Designing a minibinder against an Aquidulcibacter thioesterase family protein

The target was a thioesterase family protein from Aquidulcibacter sp.

Target sequence: MDILMRTAGPTPHEFAITALAEDIDFMGHVNNARYLNWIQAAVLDHWQVIAPAAEHAATRWIALRHDIRYLKPAYLGQKLTVAVQLLEVKGPRANYRSTVKRGAELISTIDSMWCALNASNLKPRRMSKALVKHLLSL

Starting binder sequence: MLEVSLVRAEEDGVDKYYLFLEGKTYSLSSSIFEKFDKFIAGFDSGEDDELRKLFSQFNLERVN

Predicted complex (target, then binder):
């Protein structure tokens, strides 16, 4: 019997969110700035999952750029899925494409550029080619 | 590096631009956004003073 282990290509990392009262602005829907907080949480969660253990304490992440499109409003109590996908790593920089969905309905899209920093001195942390290959194979 | 990010937000075909700097959010014109975007493309922690200098050149409207 020949058992073929198949590895699916990279899939978006999913992170569940429920819109809470603290997310709602005086206009009655989710404050647009809260989406970026959700993206940050999902990206950091993804890093915890995909990075080798030695990298967890060594690296801090900051977001340098977001391009966000608000397609539909979200409201209190709605269950949302944030999906973040690492697309590219160049030196200390990482590019993500993210979505926020309500079931199958696309609520928002976000393209982001992040910078890895050495936790010890907060200078840009250049990732090795071996690490980059590992991160992008997942 | 200073905690800094640029945001381009699009809703209903309208772009709005923001600078997030050290927990505060500022509304930007497109031209000022371009200046920060160009600077941040090459930014690292050795340029924190230059980022503060660039920020001080404008009277930006805080929105949070």
């Amino acid at each position: 019997m020949d058992i073929l282990m198949r590895t699916a290509g990279p899939t978006p990392h999913e992170f569940a969110i429920t819109a809470l009262a603290e997310d709602i602005d005086f206009m009655g829907h989710v404050n647009n700035a809260r989406y970026l907080n959700w993206i940050q949480a999902a990206v950091l969660d993804h890093w915890q999952v995909i990075a080798p253990a030695a990298e967890h304490a060594a690296t801090r992440w900051i977001a340098l750029r977001h391009d966000i499109r608000y397609l539909k409003p979200a409201y209190l109590g709605q269950k949302l899925t944030v999906a973040v996908q690492l697309l590219e790593v160049k030196g200390p920089r990482a590019n993500y494409r993210s979505t926020v969905k309500r079931g199958a309905e696309l609520i928002s899209t976000i393209d982001s550029m992040w910078c890895a920093l050495n936790a010890s001195n907060l200078k840009p942390r250049r990732m090795s080619k071996a690490l980059v290959k590992h991160l992008l194979s997942l | 590096m200073l905690e800094v990010s640029l945001v381009r937000a699009e809703e209903d075909g309208v772009d709005k631009y923001y600078l997030f700097l050290e927990g505060k959010t500022y509304s930007l014109s497109s031209s000022i956004f371009e200046k920060f975007d160009k600077f941040i493309a090459g930014f690292d922690s050795g340029e924190d003073d230059e980022l503060r200098k660039l920020f001080s050149q404008f009277n930006l409207e805080r929105v949070n």

All structures and binding effects described here were computed, not measured.

The first candidate was E10Y. Glu10, in the binder's first strand, made backbone hydrogen bonds with target Ile68 and Tyr70 and lay against Arg69, forming a salt bridge. After E10Y, the binder was predicted to bind more loosely. Tyrosine kept the backbone bonds and the Arg69 contact but could not pair charges. Contacts also shifted elsewhere, with binder Met1 leaving target Ile62 for Arg60, so the cause was unclear.

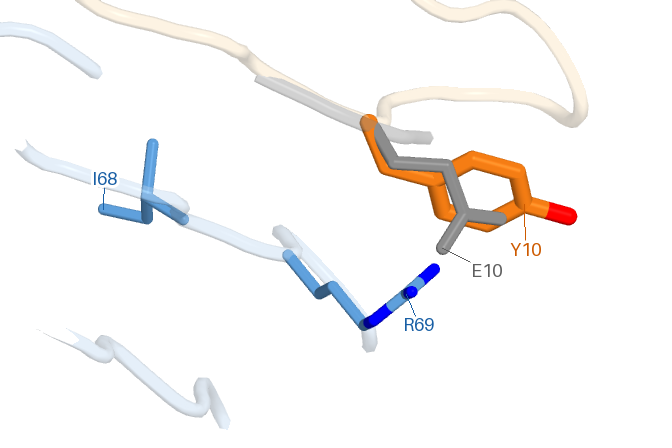
E10Y beside target Ile68 and Arg69, with the old side chain gray, the new one orange and target residues blue. These views use one predicted model apiece and draw its polar contacts as dashes; the text follows the consensus of the predictions, so the two can differ.

Next came S5T, at a strand residue that only grazed target Ala63 and Leu64. For this binder, the replacement was predicted to help binding. Thr5 rested against Ala63 and hydrogen-bonded to its backbone, while binder Glu11 gained a hydrogen bond to target Asn32. Threonine keeps serine's hydroxyl, adds a methyl group and favors strand geometry, which probably improved the fit. This design became the baseline.

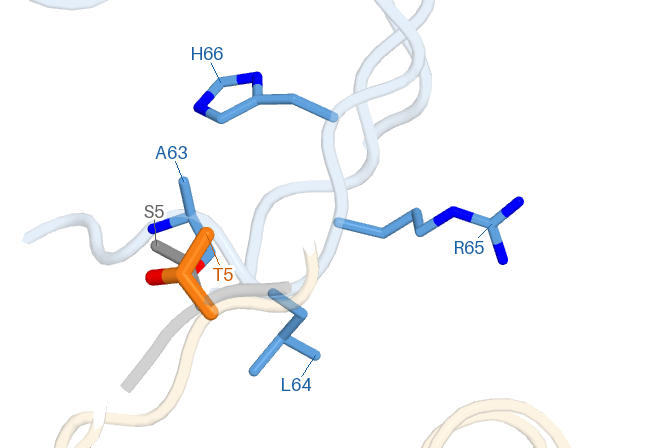
S5T with target Ala63, Leu64, Arg65 and His66.

L6F and R8K were tried together. Binder Leu6 made backbone hydrogen bonds with target Leu64 and His66, and Arg8 did so with His66 and Ile68. Carrying both replacements, the binder formed a predicted interaction far weaker than the baseline's. The backbone bonds survived and Lys8 reached target Asp67, but binder Met1 lost its hold on target Cys115, Leu122 and Pro124. The bulkier ring may have disturbed the binder's seating, although neither replacement was isolated.

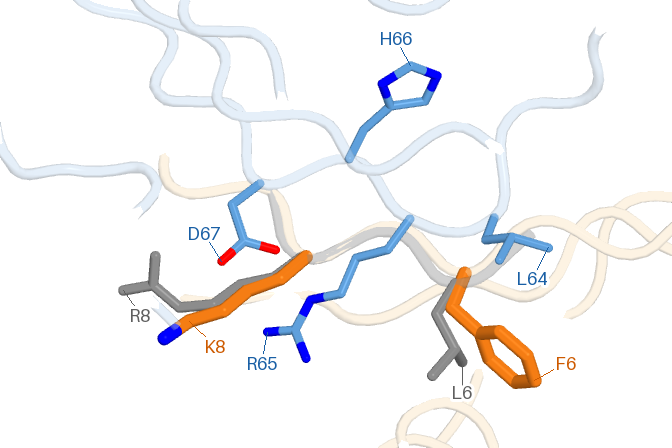
L6F and R8K with target Leu64, Arg65, His66 and Asp67.

S31E changed a residue in the binder's first helix that had no lasting contact with the target. The variant was expected to be about as able to bind as the baseline. Glu31 also stayed clear of the target, presumably leaving its new charge with little to act on.

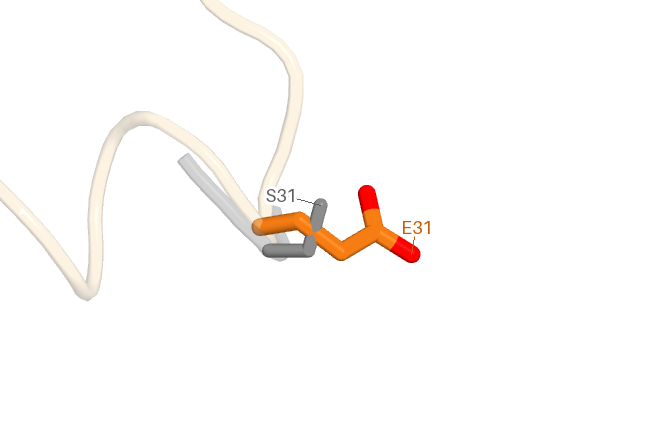
S31E, with no target residue near enough to draw.

E10Y was then tried on the Thr5 baseline, where Glu10 still had its backbone bonds and its salt bridge to target Arg69. This variant was predicted to bind about as tightly as the baseline. Tyr10 kept the backbone bonds and lay against Arg69, and binder Arg8 reached target Asp67. The salt bridge therefore seemed dispensable here, and the same replacement could evidently fare differently in slightly different binders.

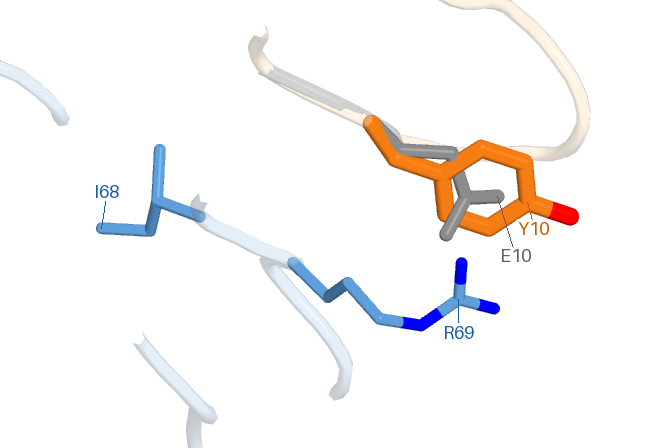
E10Y with target Ile68 and Arg69.

D37E lengthened an acidic residue in the binder's first helix that formed a salt bridge with target Arg65. All told, the variant was computed to bind much as before. Glu37 kept the bridge and added side-chain contact with Arg65, while binder Ala41 lost a backbone hydrogen bond to target Arg93. Either acid apparently could reach the flexible arginine.

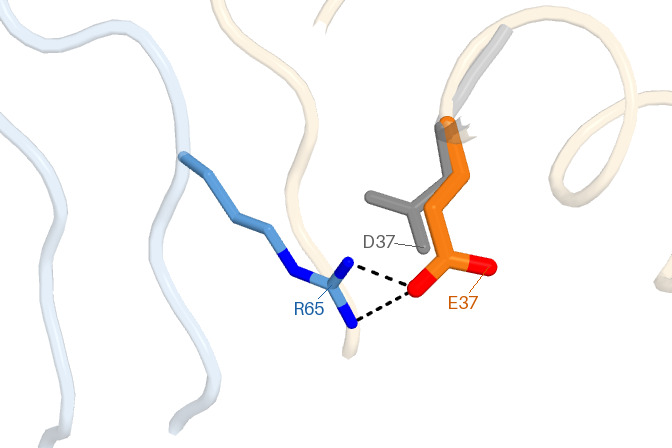
D37E with target Arg65.

K53R lay in the binder's second helix, where lysine did not engage the target. After this replacement, predicted binding stayed about the same. Arg53 found no partner either, as might be expected of a swap between positive residues away from the interface.

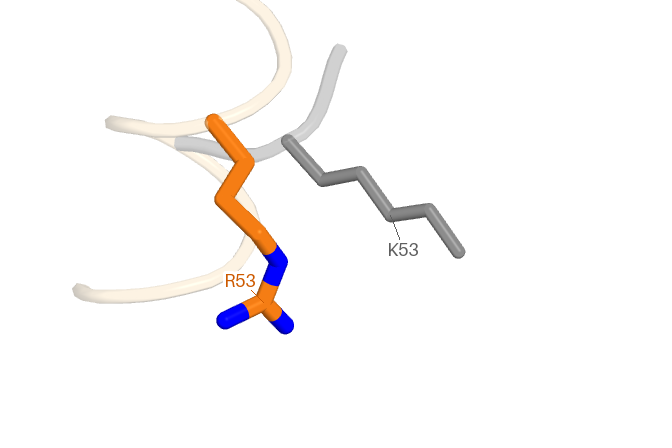
K53R, with no target residue close enough to show.

E10S put a small, neutral side chain in place of the glutamate that paired with target Arg69. For this binder, it was essentially neutral in the predictions. Ser10 touched Arg69 without a salt bridge and kept the backbone bonds to target Ile68 and Tyr70. Those bonds, which need no particular side chain, were probably this position's main contribution.

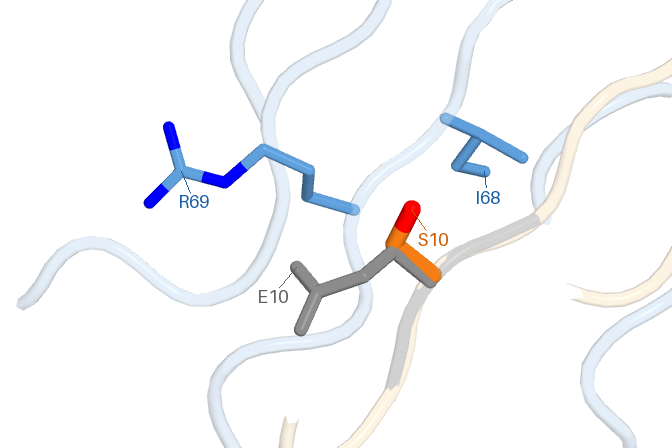
E10S with target Ile68 and Arg69.

D44M altered a binder loop residue that only brushed target Pro124. Carrying it, the binder made a weaker modelled interaction than the baseline did. Met44 reached target Leu64, Arg93 and Cys115, but binder Phe43 lost its backbone hydrogen bond to Arg93, Met1 left Cys115, and Glu11 lost its bond to target Asn32. The long hydrophobic side chain may have won its contacts by displacing better ones.

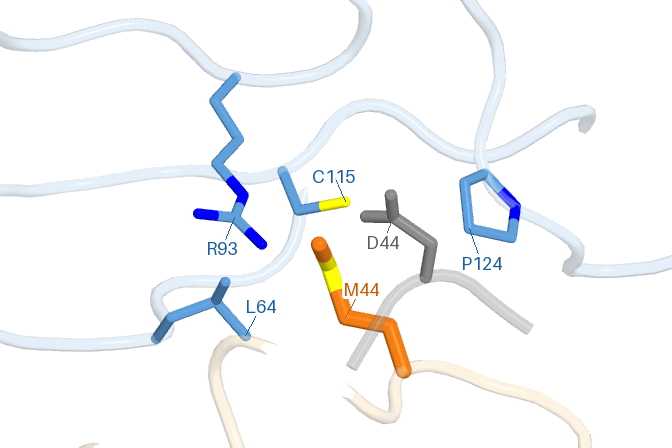
D44M with target Leu64, Arg93, Cys115 and Pro124, the old binder laid onto the new pose.

R8S shortened a strand residue whose backbone was bonded to target His66 and Ile68. The variant was expected to leave the binder about as able to bind. Ser8 preserved those bonds and hydrogen-bonded to target Asp67. An exposed hydrogen bond competes with water, which may be why it brought no clear gain.

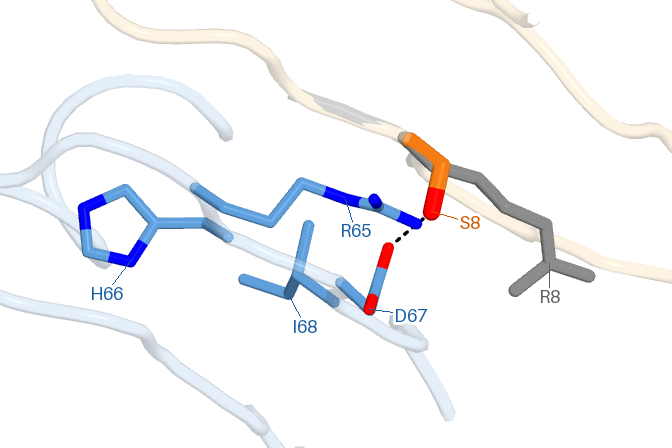
R8S with target Arg65, His66, Asp67 and Ile68.

I40L and S45P came as a pair. Ile40, in the binder's first helix, touched target Leu64 and made a backbone hydrogen bond to Arg93, while Ser45, in the following loop, skimmed target Pro124. The variant was predicted to bind more tightly than the baseline. Leu40 kept the Arg93 bond but left Leu64, and Pro45 settled against target Ile62, Cys115 and Leu117. Binder Met1 gave up Cys115 and Pro124 and traded its backbone bond with Leu122 for side-chain contact, while binder Asp44 met Pro124. Proline plausibly covered a hydrophobic patch and stiffened the loop, though the credit could not be divided. Both replacements joined Thr5 in the new baseline.

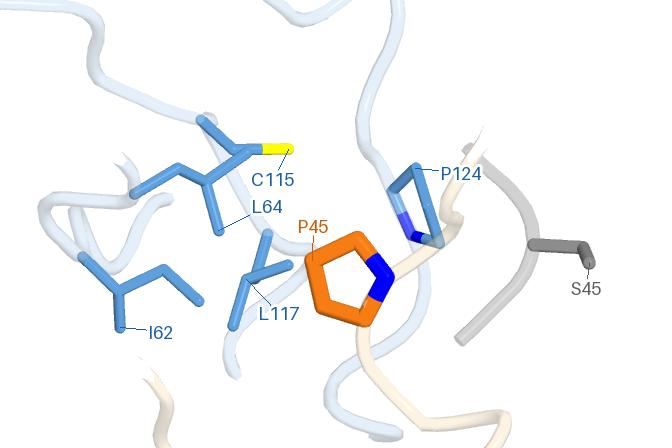
S45P with target Ile62, Leu64, Cys115, Leu117 and Pro124, the old binder laid onto the new pose.

Another candidate combined L6Y and E11N. Besides its backbone bonds, binder Leu6 now touched target Arg65, while Glu11 hydrogen-bonded to target Asn32 and lay against Tyr70. All told, the variant was computed to bind far more weakly. Tyr6 added contact with target Leu64 and a hydrogen bond to Arg65, but the shorter Asn11 kept only Tyr70, and binder Asp44 left Pro124. The lost Asn32 bond could have mattered, as could the ring: both candidates with an aromatic at position 6 fared much worse, though each carried a second replacement.

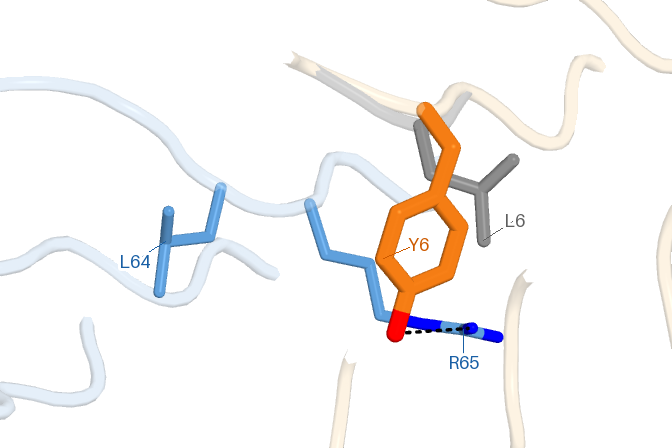
L6Y with target Leu64 and Arg65.

D37E was tried on this baseline too, with Asp37 still bridging to target Arg65. After the replacement, the binder was expected to bind much as before. Glu37 kept the bridge and lay along Arg65, while binder Leu6 lost touch with that arginine and Met1 with target Leu122. Again, the acid's length seemed unimportant.

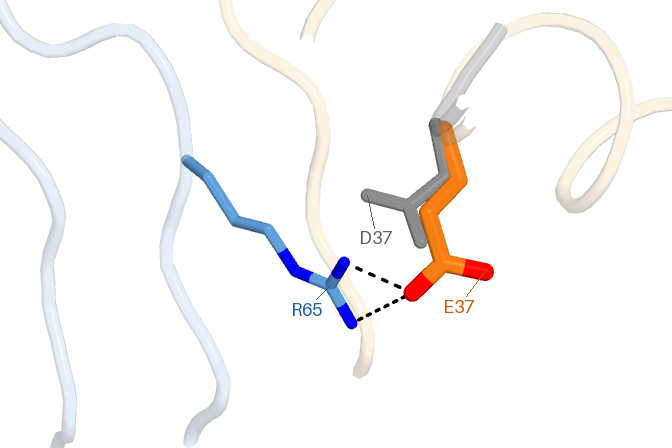
D37E with target Arg65.

M1N and D44G were made together. Binder Met1 nestled against target Ile62, Leu117 and Leu122, and Asp44 rested on Pro124. For this binder, the pair was predicted to hinder binding. Asn1 retained only Leu122, and Gly44 hardly reached target Arg93 or Pro124. A small polar residue probably covered the hydrophobic patch poorly, and glycine may have loosened the loop, but their effects could not be separated.

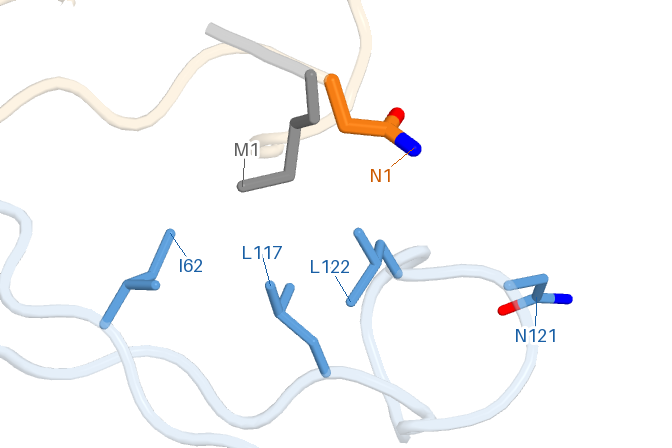
M1N with target Ile62, Leu117, Asn121 and Leu122.

L40K replaced a binder helix residue whose only link to the target was a backbone hydrogen bond to Arg93. Carrying it, the binder formed a weaker predicted interaction than the baseline's. Lys40 kept that bond and reached target Leu64, while binder Leu6 lost contact with target Arg65. A positive charge beside hydrophobic Leu64, in a region with target arginines, was probably unwelcome.

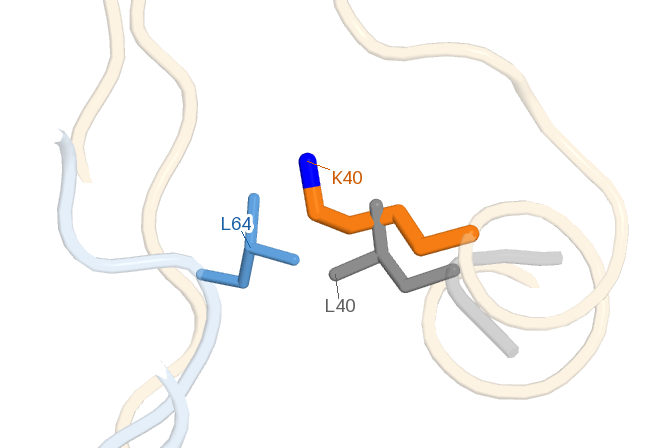
L40K with target Leu64.

E3D and E10D shortened two binder acids. Glu3, in the opening loop, lightly touched target Ile62, and Glu10 had its backbone bonds and its salt bridge to target Arg69. The variant was expected to be far less able to bind. Asp3 made no persistent contact and binder Leu6 left target Arg65, yet Asp10 kept all of glutamate's interactions. These changes did not explain so large a drop. Aspartate's poor fit to strand geometry was one possibility, but neither replacement was tried alone.

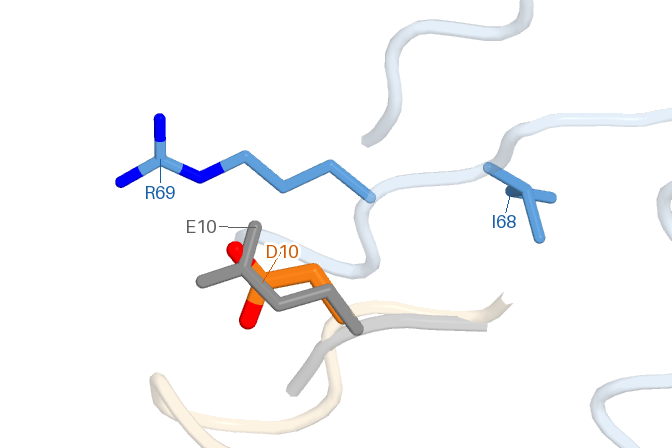
E10D with target Ile68 and Arg69.

The best design overall carried S5T, I40L and S45P. It was predicted to bind far better than the starting binder, and its interface was modelled with confidence.

Final binder sequence: MLEVTLVRAEEDGVDKYYLFLEGKTYSLSSSIFEKFDKFLAGFDPGEDDELRKLFSQFNLERVN

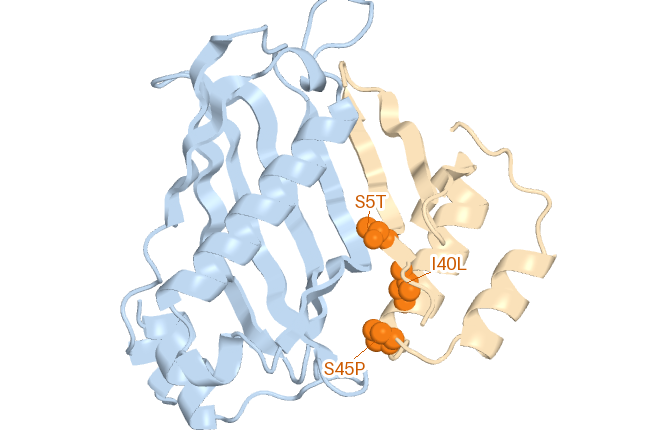
The whole final complex, with the target pale blue, the binder pale orange and the side chains that differ from the start as orange spheres.

Taken together, the predictions favored a binder that paired backbone to backbone with the target strand from Leu64 to Tyr70, through binder positions 6, 8 and 10. Serine was tolerated at either 8 or 10, and the salt bridge to target Arg69 appeared optional. Threonine was preferred to serine at binder position 5, beside target Ala63. Binder Val7 against target Leu36 and His66, and Phe33 against Arg65, were present in both the starting and final designs but were never varied.

Beyond the strand, the favored design covered target Ile62, Cys115, Leu117 and Leu122 with nonpolar side chains, binder Met1 and Pro45. It had leucine at 40, backbone bonds from 40 and 43 to target Arg93, and Glu11 reaching target Asn32. Either acid served at binder position 37 opposite target Arg65, and the changes at 31 and 53 made little difference.

The predictions argued against lysine at binder position 40 and methionine at 44. With less certainty, since they came in pairs, they also discouraged an aromatic at 6 (tried with Lys8 or Asn11), Asn1 with Gly44, and aspartates at 3 and 10. Extra contacts alone did not reliably improve predicted binding.